Design review of a minibinder against thioredoxin

The target is thioredoxin from Eubacteriales.

Target sequence: MDVEKYVSDNLISIVYFSGSICGACDVIRDKVKRLIKDYEKINFLEINAVENKEIAAKYDVFTLPILILFVEGKEVLRFGRYFDILEFKNSIDRYYNMIF

Starting binder sequence: QNEEAQLPPEARLRHQYRVTFFIFTLRYRRFVRELIKEGKSEEEIRRRGEELYQKIKKQAREEFPDDKVFEKFMRETREALDEILERLLREAQ

Computed backbone of the complex, before any changes:
């Protein structure tokens, strides 16, 4: 998987690094996927960091899970394990409104 | 947890400033490129570019309430957008 190409080819991308055994990882995935259904132009890519260690290292992913928001290839924020869906939504709304 | 929220106030402001500047210049560049692709006249591109700048300025006021930060941000943003516009118009000739 070519993450650099994916985030550069799309205006707004969320890259979700997972792969640890944790109950929270599925919950986070489900919450984020439900949230972005309200946004026509947000793309989602999940990366199993255990299976893709070089990619995870490239993006400084040293703990899991990590959500990274990219705007046209540039990382603009990241969220770790203690994920707050409302804080995440507010951050997405802020950047989305600046872009559109 | 939002990692930017863990930064000291000055570092949070610098991050906010740099990201906001990046997004507004990206938005402006994409807008002008689309107008050029649509075959709009240079006069119309300049007019509509100014309209977008005013919208960007309003959004920047909301992002940066401190007058000194806002004024510096808008000065740097105006300079960047002007450069983008002239470069794209020149390349389209």
């Amino acid at each position: 998987m070519d993450v650099e190409k994916y985030v550069s080819d799309n205006l707004i991308s969320i890259v979700y690094f997972s792969g640890s055994i944790c109950g929270a990882c599925d919950v986070i995935r489900d919450k984020v996927k439900r949230l972005i259904k309200d946004y026509e132009k947000i793309n989602f890519l999940e990366i199993n960091a255990v299976e893709n260690k070089e990619i995870a290292a490239k993006y400084d992913v040293f703990t899991l899970p990590i959500l990274i928001l990219f705007v046209e290839g540039k990382e603009v924020l990241r969220f770790g394990r203690y994920f707050d869906i409302l804080e995440f939504k507010n951050s997405i709304d802020r950047y989305y409104n600046m872009i559109f | 947890q939002n990692e930017e929220a863990q930064l000291p106030p000055e570092a949070r402001l610098r991050h906010q400033y740099r990201v906001t500047f990046f997004i507004f210049t990206l938005r402006y560049r994409r807008f002008v490129r689309e107008l050029i692709k649509e075959g709009k006249s240079e006069e119309e591109i300049r007019r509509r570019g100014e309209e977008l700048y005013q919208k960007i300025k309003k959004q920047a006021r909301e992002e940066f309430p401190d007058d000194k930060v806002f004024e510096k941000f808008m000065r740097e943003t105006r300079e960047a957008l002007d450069e983008i516009l002239e470069r794209l118009l020149r390349e389209a000739q």

All structures and outcomes here are a model's predictions, plausible but untested by experiment.

The first candidate carries R27W, in the binder's first helix, and is predicted to diminish binding sharply. The binder's Arg27 hydrogen-bonds to the backbone of target Met98 and Ile99, at the end of a helix, and rests against Ile99. With tryptophan, the model cannot place the binder reliably. A rigid ring is probably a poor substitute for a flexible, charged donor beside backbone carbonyls.

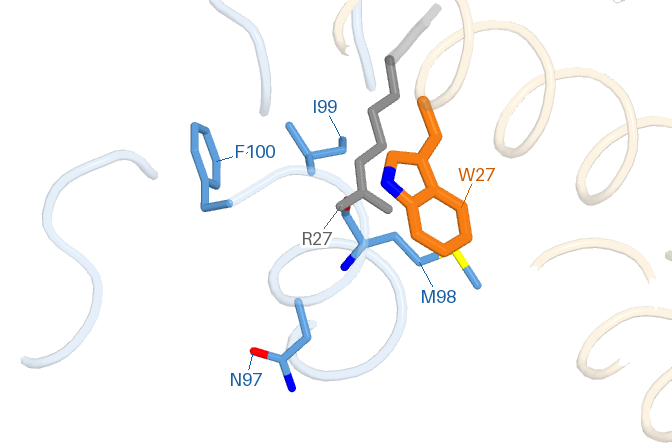
R27W beside target Asn97, Met98, Ile99 and Phe100, with the old side chain gray, the new one orange and target residues blue. The close-ups each come from a single predicted structure, whose polar contacts are dashed; only those that persist from model to model count as bonds in the text.

Pairing N2D in the binder's opening loop with V19L in its first helix makes the modelled interaction weaker. Position 2 still touches target Phe79, while Leu19 keeps valine's contacts with target Val76 and Tyr95 and adds Lys74. Binder Arg30 also gains a salt bridge to target Glu72. These contacts do not explain the decline, and neither swap can be singled out.

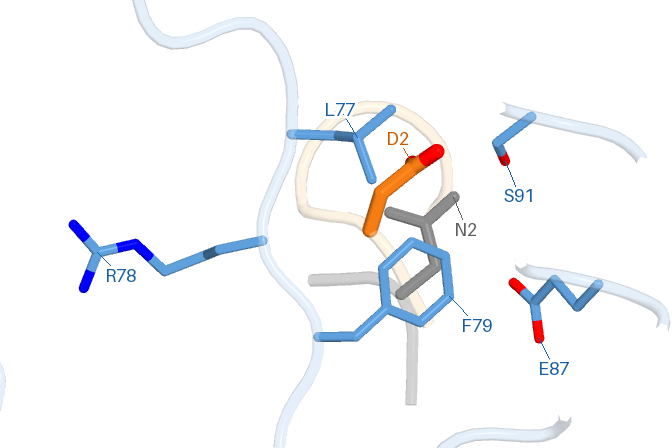
N2D with target Leu77, Arg78, Phe79, Glu87 and Ser91.

E63Y, in the binder's second helix, is predicted to diminish binding. Glu63 forms a salt bridge with target Arg94 and lies against target Met98. Tyrosine keeps only the methionine contact, so the missing charge pair is the likely cost.

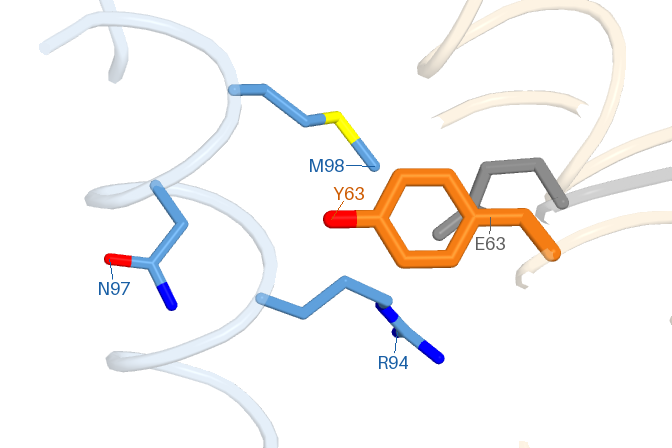
E63Y with target Arg94, Asn97 and Met98.

With R27F, the modelled interaction gets much weaker, and no dependable bound arrangement emerges. Phenylalanine's side chain cannot donate the hydrogen bonds that arginine makes to the backbone of target Met98 and Ile99, which suggests that hydrophobic bulk is not enough here.

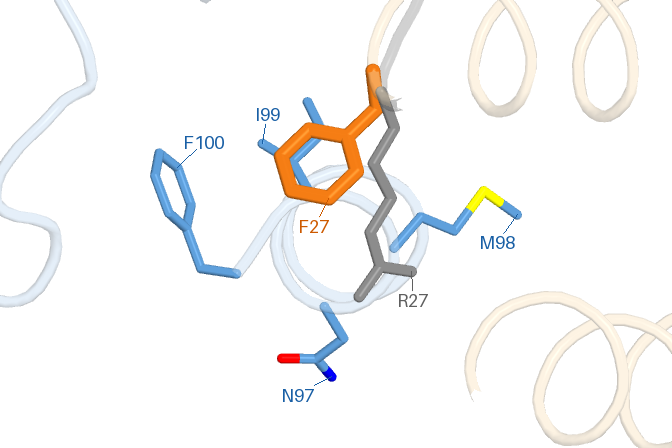
R27F with target Asn97, Met98, Ile99 and Phe100.

R30E, about a turn farther along the first helix, is expected to diminish binding greatly. Binder Arg30 leans on target Leu11, whereas the glutamate version cannot be positioned with confidence. Target Glu72 is nearby, so repulsion between the two acids is a plausible cause.

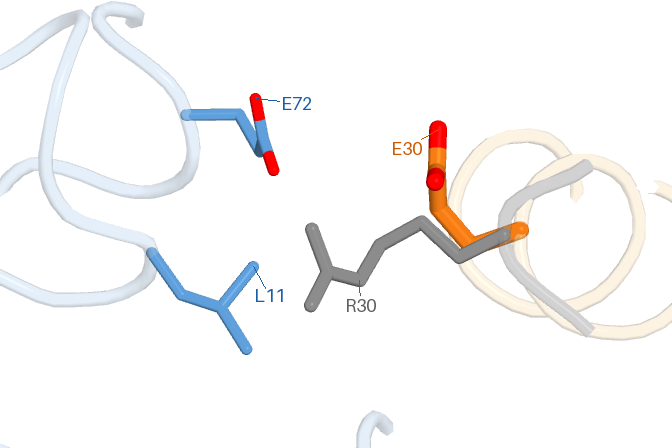
R30E with target Leu11 and Glu72.

At the same position, R30I makes the modelled interaction weaker. Isoleucine retains the contact with target Leu11, binder Leu26 now reaches that residue too, and binder Ile23 meets target Val71. The added packing does not pay off, perhaps because a positive charge better suits the neighbourhood of target Glu72.

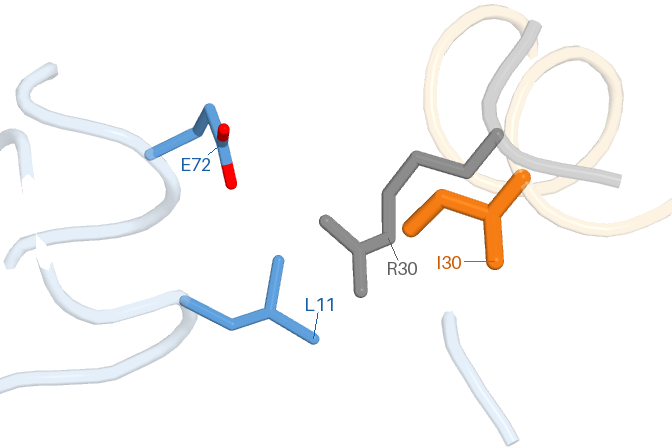
R30I with target Leu11 and Glu72.

I23L, in the first helix, is predicted to boost binding. Ile23 sits among target Tyr95, Met98 and Ile99, and leucine keeps these partners while extending to Val71 on a target strand. Branching farther from the backbone seems to fit this hydrophobic patch better. Elsewhere, binder Phe22 meets target Val76 and binder Arg30 pairs with target Glu72, although binder Arg18 comes near the like-charged target Lys74. This candidate becomes the parent sequence.

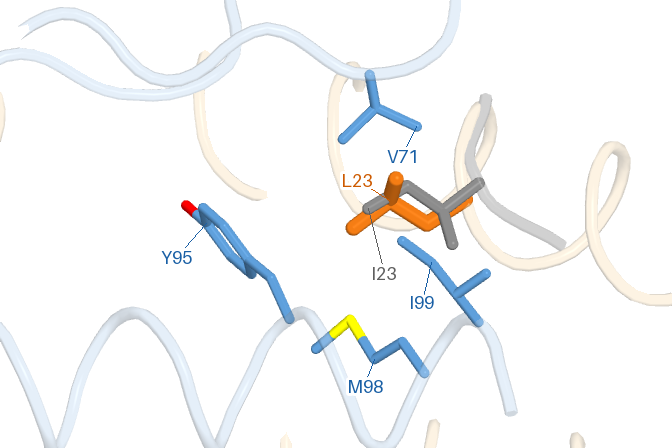
I23L with target Val71, Tyr95, Met98 and Ile99.

With E3I and E4Y together in the opening loop, the modelled interaction gets stronger. Binder Ile3 preserves the main-chain hydrogen bond and packing with target Arg78 and adds Phe79. Binder Glu4 only grazes target Leu77 and Tyr95, whereas Tyr4 hydrogen-bonds to target Glu75 and lies across Glu75, Leu77 and Arg78. Fuller coverage of this strand probably outweighs binder Phe22 losing target Val76. Both swaps join I23L in the parent sequence.

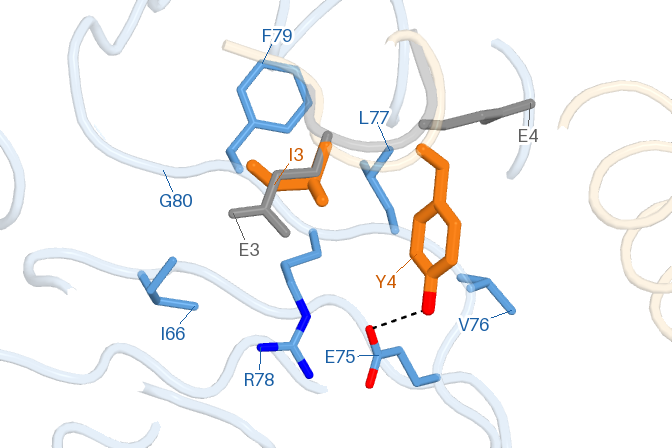
E3I and E4Y with target Ile66 and the stretch from Glu75 to Gly80.

Combining L23M with E63D is predicted to diminish binding markedly. Binder Met23 touches the same residues as leucine, and the shorter Asp63 keeps the salt bridge to target Arg94 but loses Met98. Binder Arg27 shifts its packing from target Ile99 to Met98, binder Thr20 leaves Met98, and binder Gln59 loses its hydrogen bond to target Asn97. The fit along the target helix appears disturbed, though either swap could be responsible.

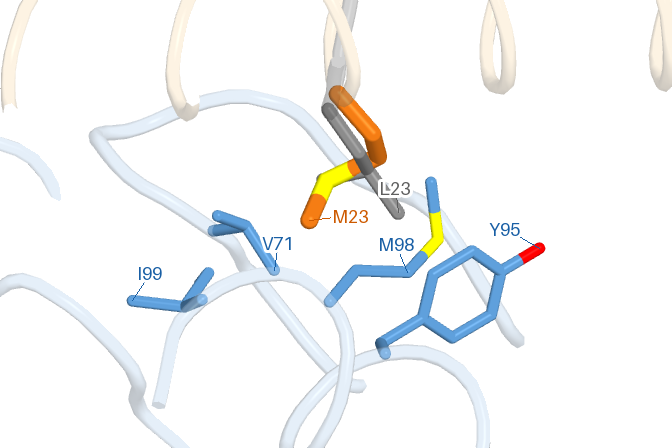
L23M with target Val71, Tyr95, Met98 and Ile99.

F24L with R27N leaves predicted binding essentially unchanged. Leu24, like phenylalanine, rests on target Met98. In the current parent sequence, Arg27 touches target Ile99 and hydrogen-bonds to the backbone of Phe100; asparagine bonds to the Met98 backbone instead and touches both Met98 and Ile99. Binder Lys55 picks up the bond to target Phe100. Preserved backbone bonding may explain the tolerance, but neither swap is carried forward.

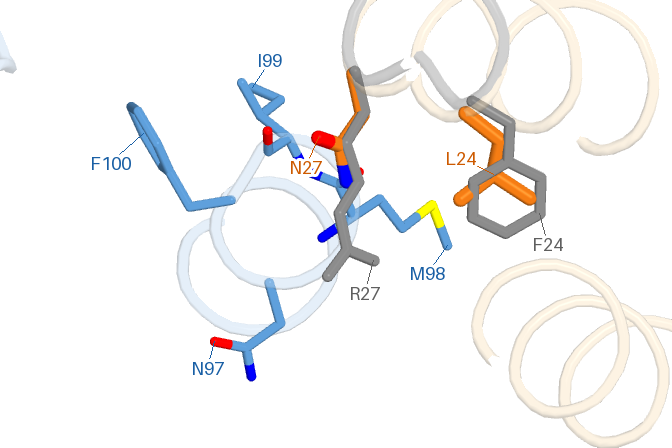
F24L and R27N with target Asn97, Met98, Ile99 and Phe100.

R27F, now applied to the updated parent sequence, makes the modelled interaction far weaker. The ring settles against target Met98 and Ile99, but the bond to the Phe100 backbone is gone. Binder Thr20 and Gln59 also lose their respective holds on target Met98 and Asn97, suggesting that a donor at position 27 helps seat its neighbours.

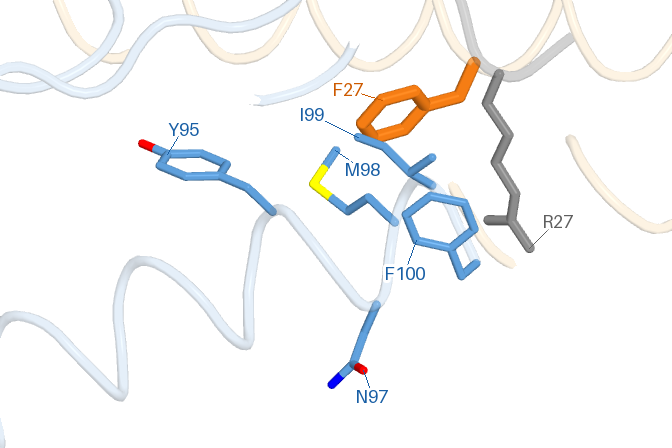
R27F with target Tyr95, Asn97, Met98, Ile99 and Phe100.

The second-helix pair Q59H and E63T is expected to diminish binding. Histidine trades glutamine's hydrogen bond to the backbone of target Asn97 for contact with Met98. Threonine gives up the salt bridge to target Arg94 and only brushes Met98. Both positions lose a polar link, and either loss could matter.

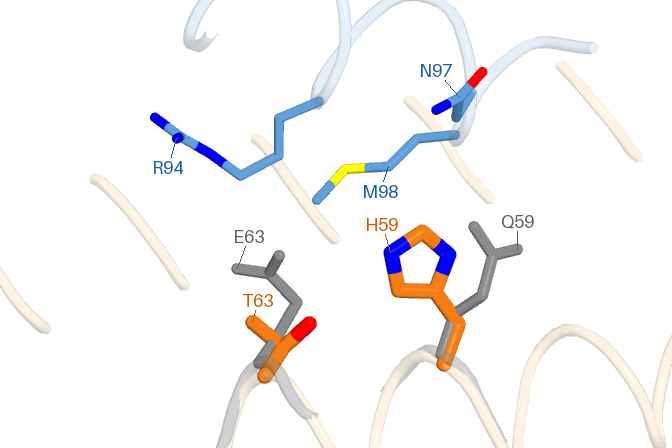
Q59H and E63T with target Arg94, Asn97 and Met98.

V19F is predicted to diminish binding steeply. Phenylalanine contacts target Val76 and Tyr95 just as valine does, but binder His15, a turn away, loses its hydrogen bond to the Val76 backbone. The larger ring may prop the first helix away from the target strand.

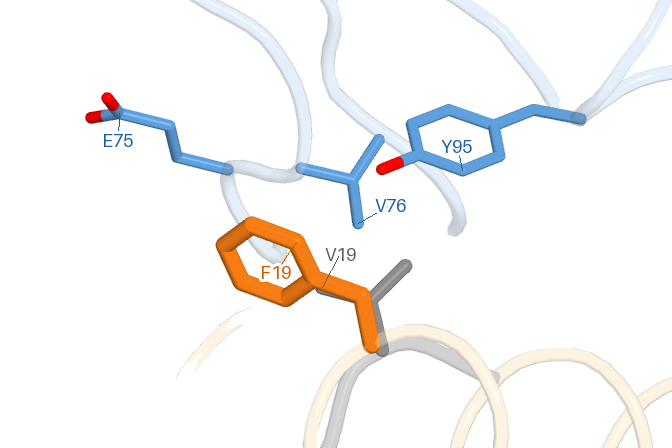
V19F with target Glu75, Val76 and Tyr95.

When I3Q accompanies L26M, the modelled interaction gets weaker. Binder Gln3 holds on to target Arg78 but no longer reaches Phe79. In the first helix, Met26 adds target Leu11 and Ile99 to leucine's contact with Glu72. Losing hydrophobic contact in the loop may outweigh these additions, although the methionine could carry its own cost.

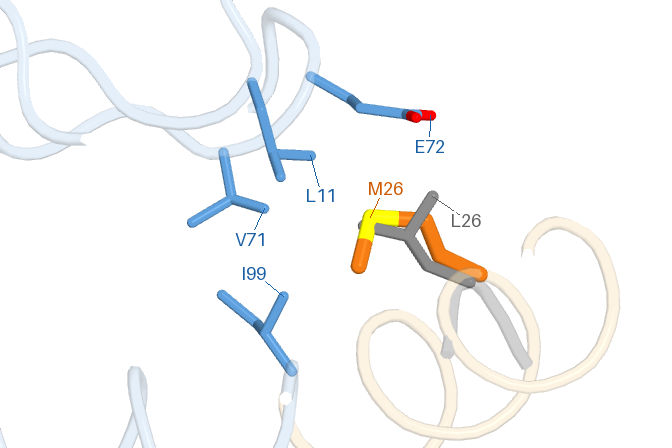
L26M with target Leu11, Val71, Glu72 and Ile99.

A candidate with I3Q and R27E is predicted to diminish binding severely. The complex is too uncertain for its contacts to be read. Glutamate cannot replace arginine's hydrogen bond to the backbone of target Phe100, and it would bring negative charge toward the carbonyls ending the target helix. That is a likely liability, though the loop swap may contribute.

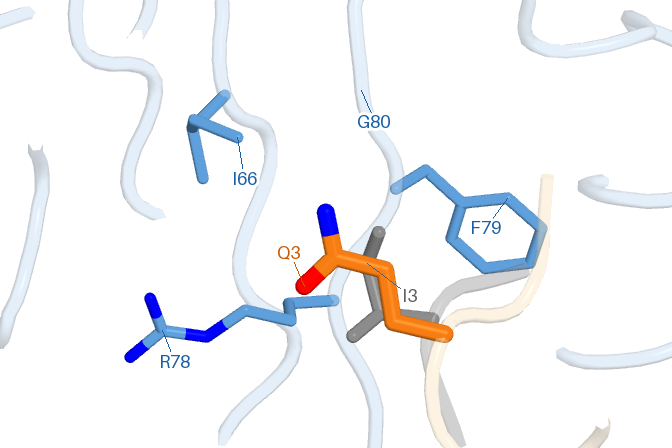
I3Q with target Ile66, Arg78, Phe79 and Gly80.

Y4E plus V19T gives a weaker modelled interaction. Binder Glu4 touches target Leu77 and bonds to the Arg78 backbone, but replaces tyrosine's hydrogen bond to target Glu75 with a close approach of like charges. Binder Thr19 keeps target Val76 and Tyr95 while bringing a hydroxyl to a largely nonpolar spot. Either change could outweigh the new contacts of binder Phe22 with target Val76 and binder Glu63 with target Arg94.

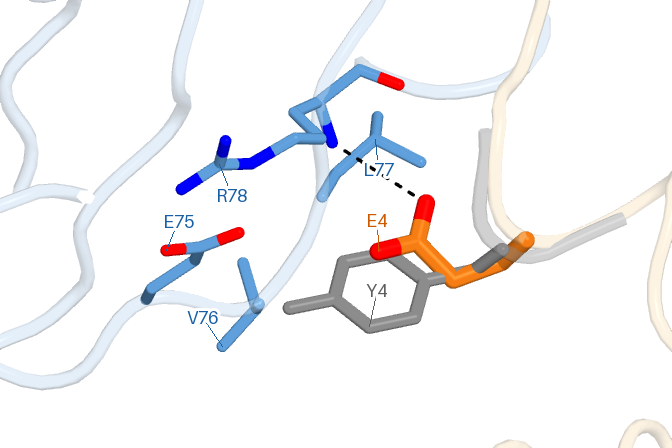
Y4E with target Glu75, Val76, Leu77 and Arg78.

With Y4Q and R27M, the modelled interaction gets much weaker. Binder Gln4 touches target Leu77 and bonds to the Arg78 backbone but loses Glu75. Binder Met27 merely skims target Met98 and Ile99, with no bond to Phe100. As with R27F, binder Thr20 and Gln59 disengage, which hints at the missing donor without isolating it. A new hydrogen bond from binder Asn2 to target Glu87 does not compensate.

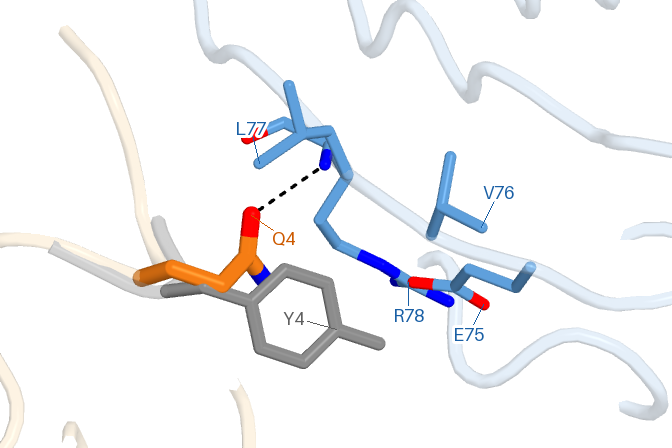
Y4Q with target Glu75, Val76, Leu77 and Arg78.

The best design of the series carries E3I, E4Y and I23L. Its interface is modelled with confidence, and its predicted binding is far stronger than that of the starting binder.

Final sequence: QNIYAQLPPEARLRHQYRVTFFLFTLRYRRFVRELIKEGKSEEEIRRRGEELYQKIKKQAREEFPDDKVFEKFMRETREALDEILERLLREAQ

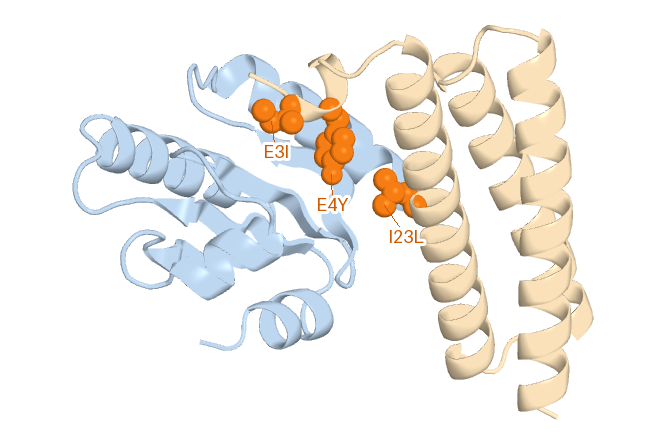
The final complex, with the target pale blue, the binder pale orange and the side chains from E3I, E4Y and I23L as orange spheres.

The predictions favor a binder that holds both the target strand around Val76 to Phe79 and the helix ending at Ile99. In the binder's opening loop, that means main-chain hydrogen bonds from positions 1 and 3, with hydrophobic Ile3 against target Phe79 and Tyr4 bonded to target Glu75. Candidates with glutamate or glutamine at 3 or 4 fare less well, though always alongside another swap. In the first helix, the preferred residues are a compact valine at 19, which appears to let His15 reach the target backbone, and leucine at 23, spanning the patch from target Val71 to Ile99.

Around that core, the predictions favor a hydrogen-bond donor at binder position 27, either arginine or, in the company of Leu24, asparagine. They also favor keeping binder Arg30 near target Glu72, binder Gln59 on the backbone of target Asn97, and binder Glu63 paired with target Arg94. The changes to avoid are aromatic residues at 19 or 27, an acid at 30 and loss of the acid at 63, and probably also methionine or glutamate at 27 and the combination of L23M with E63D.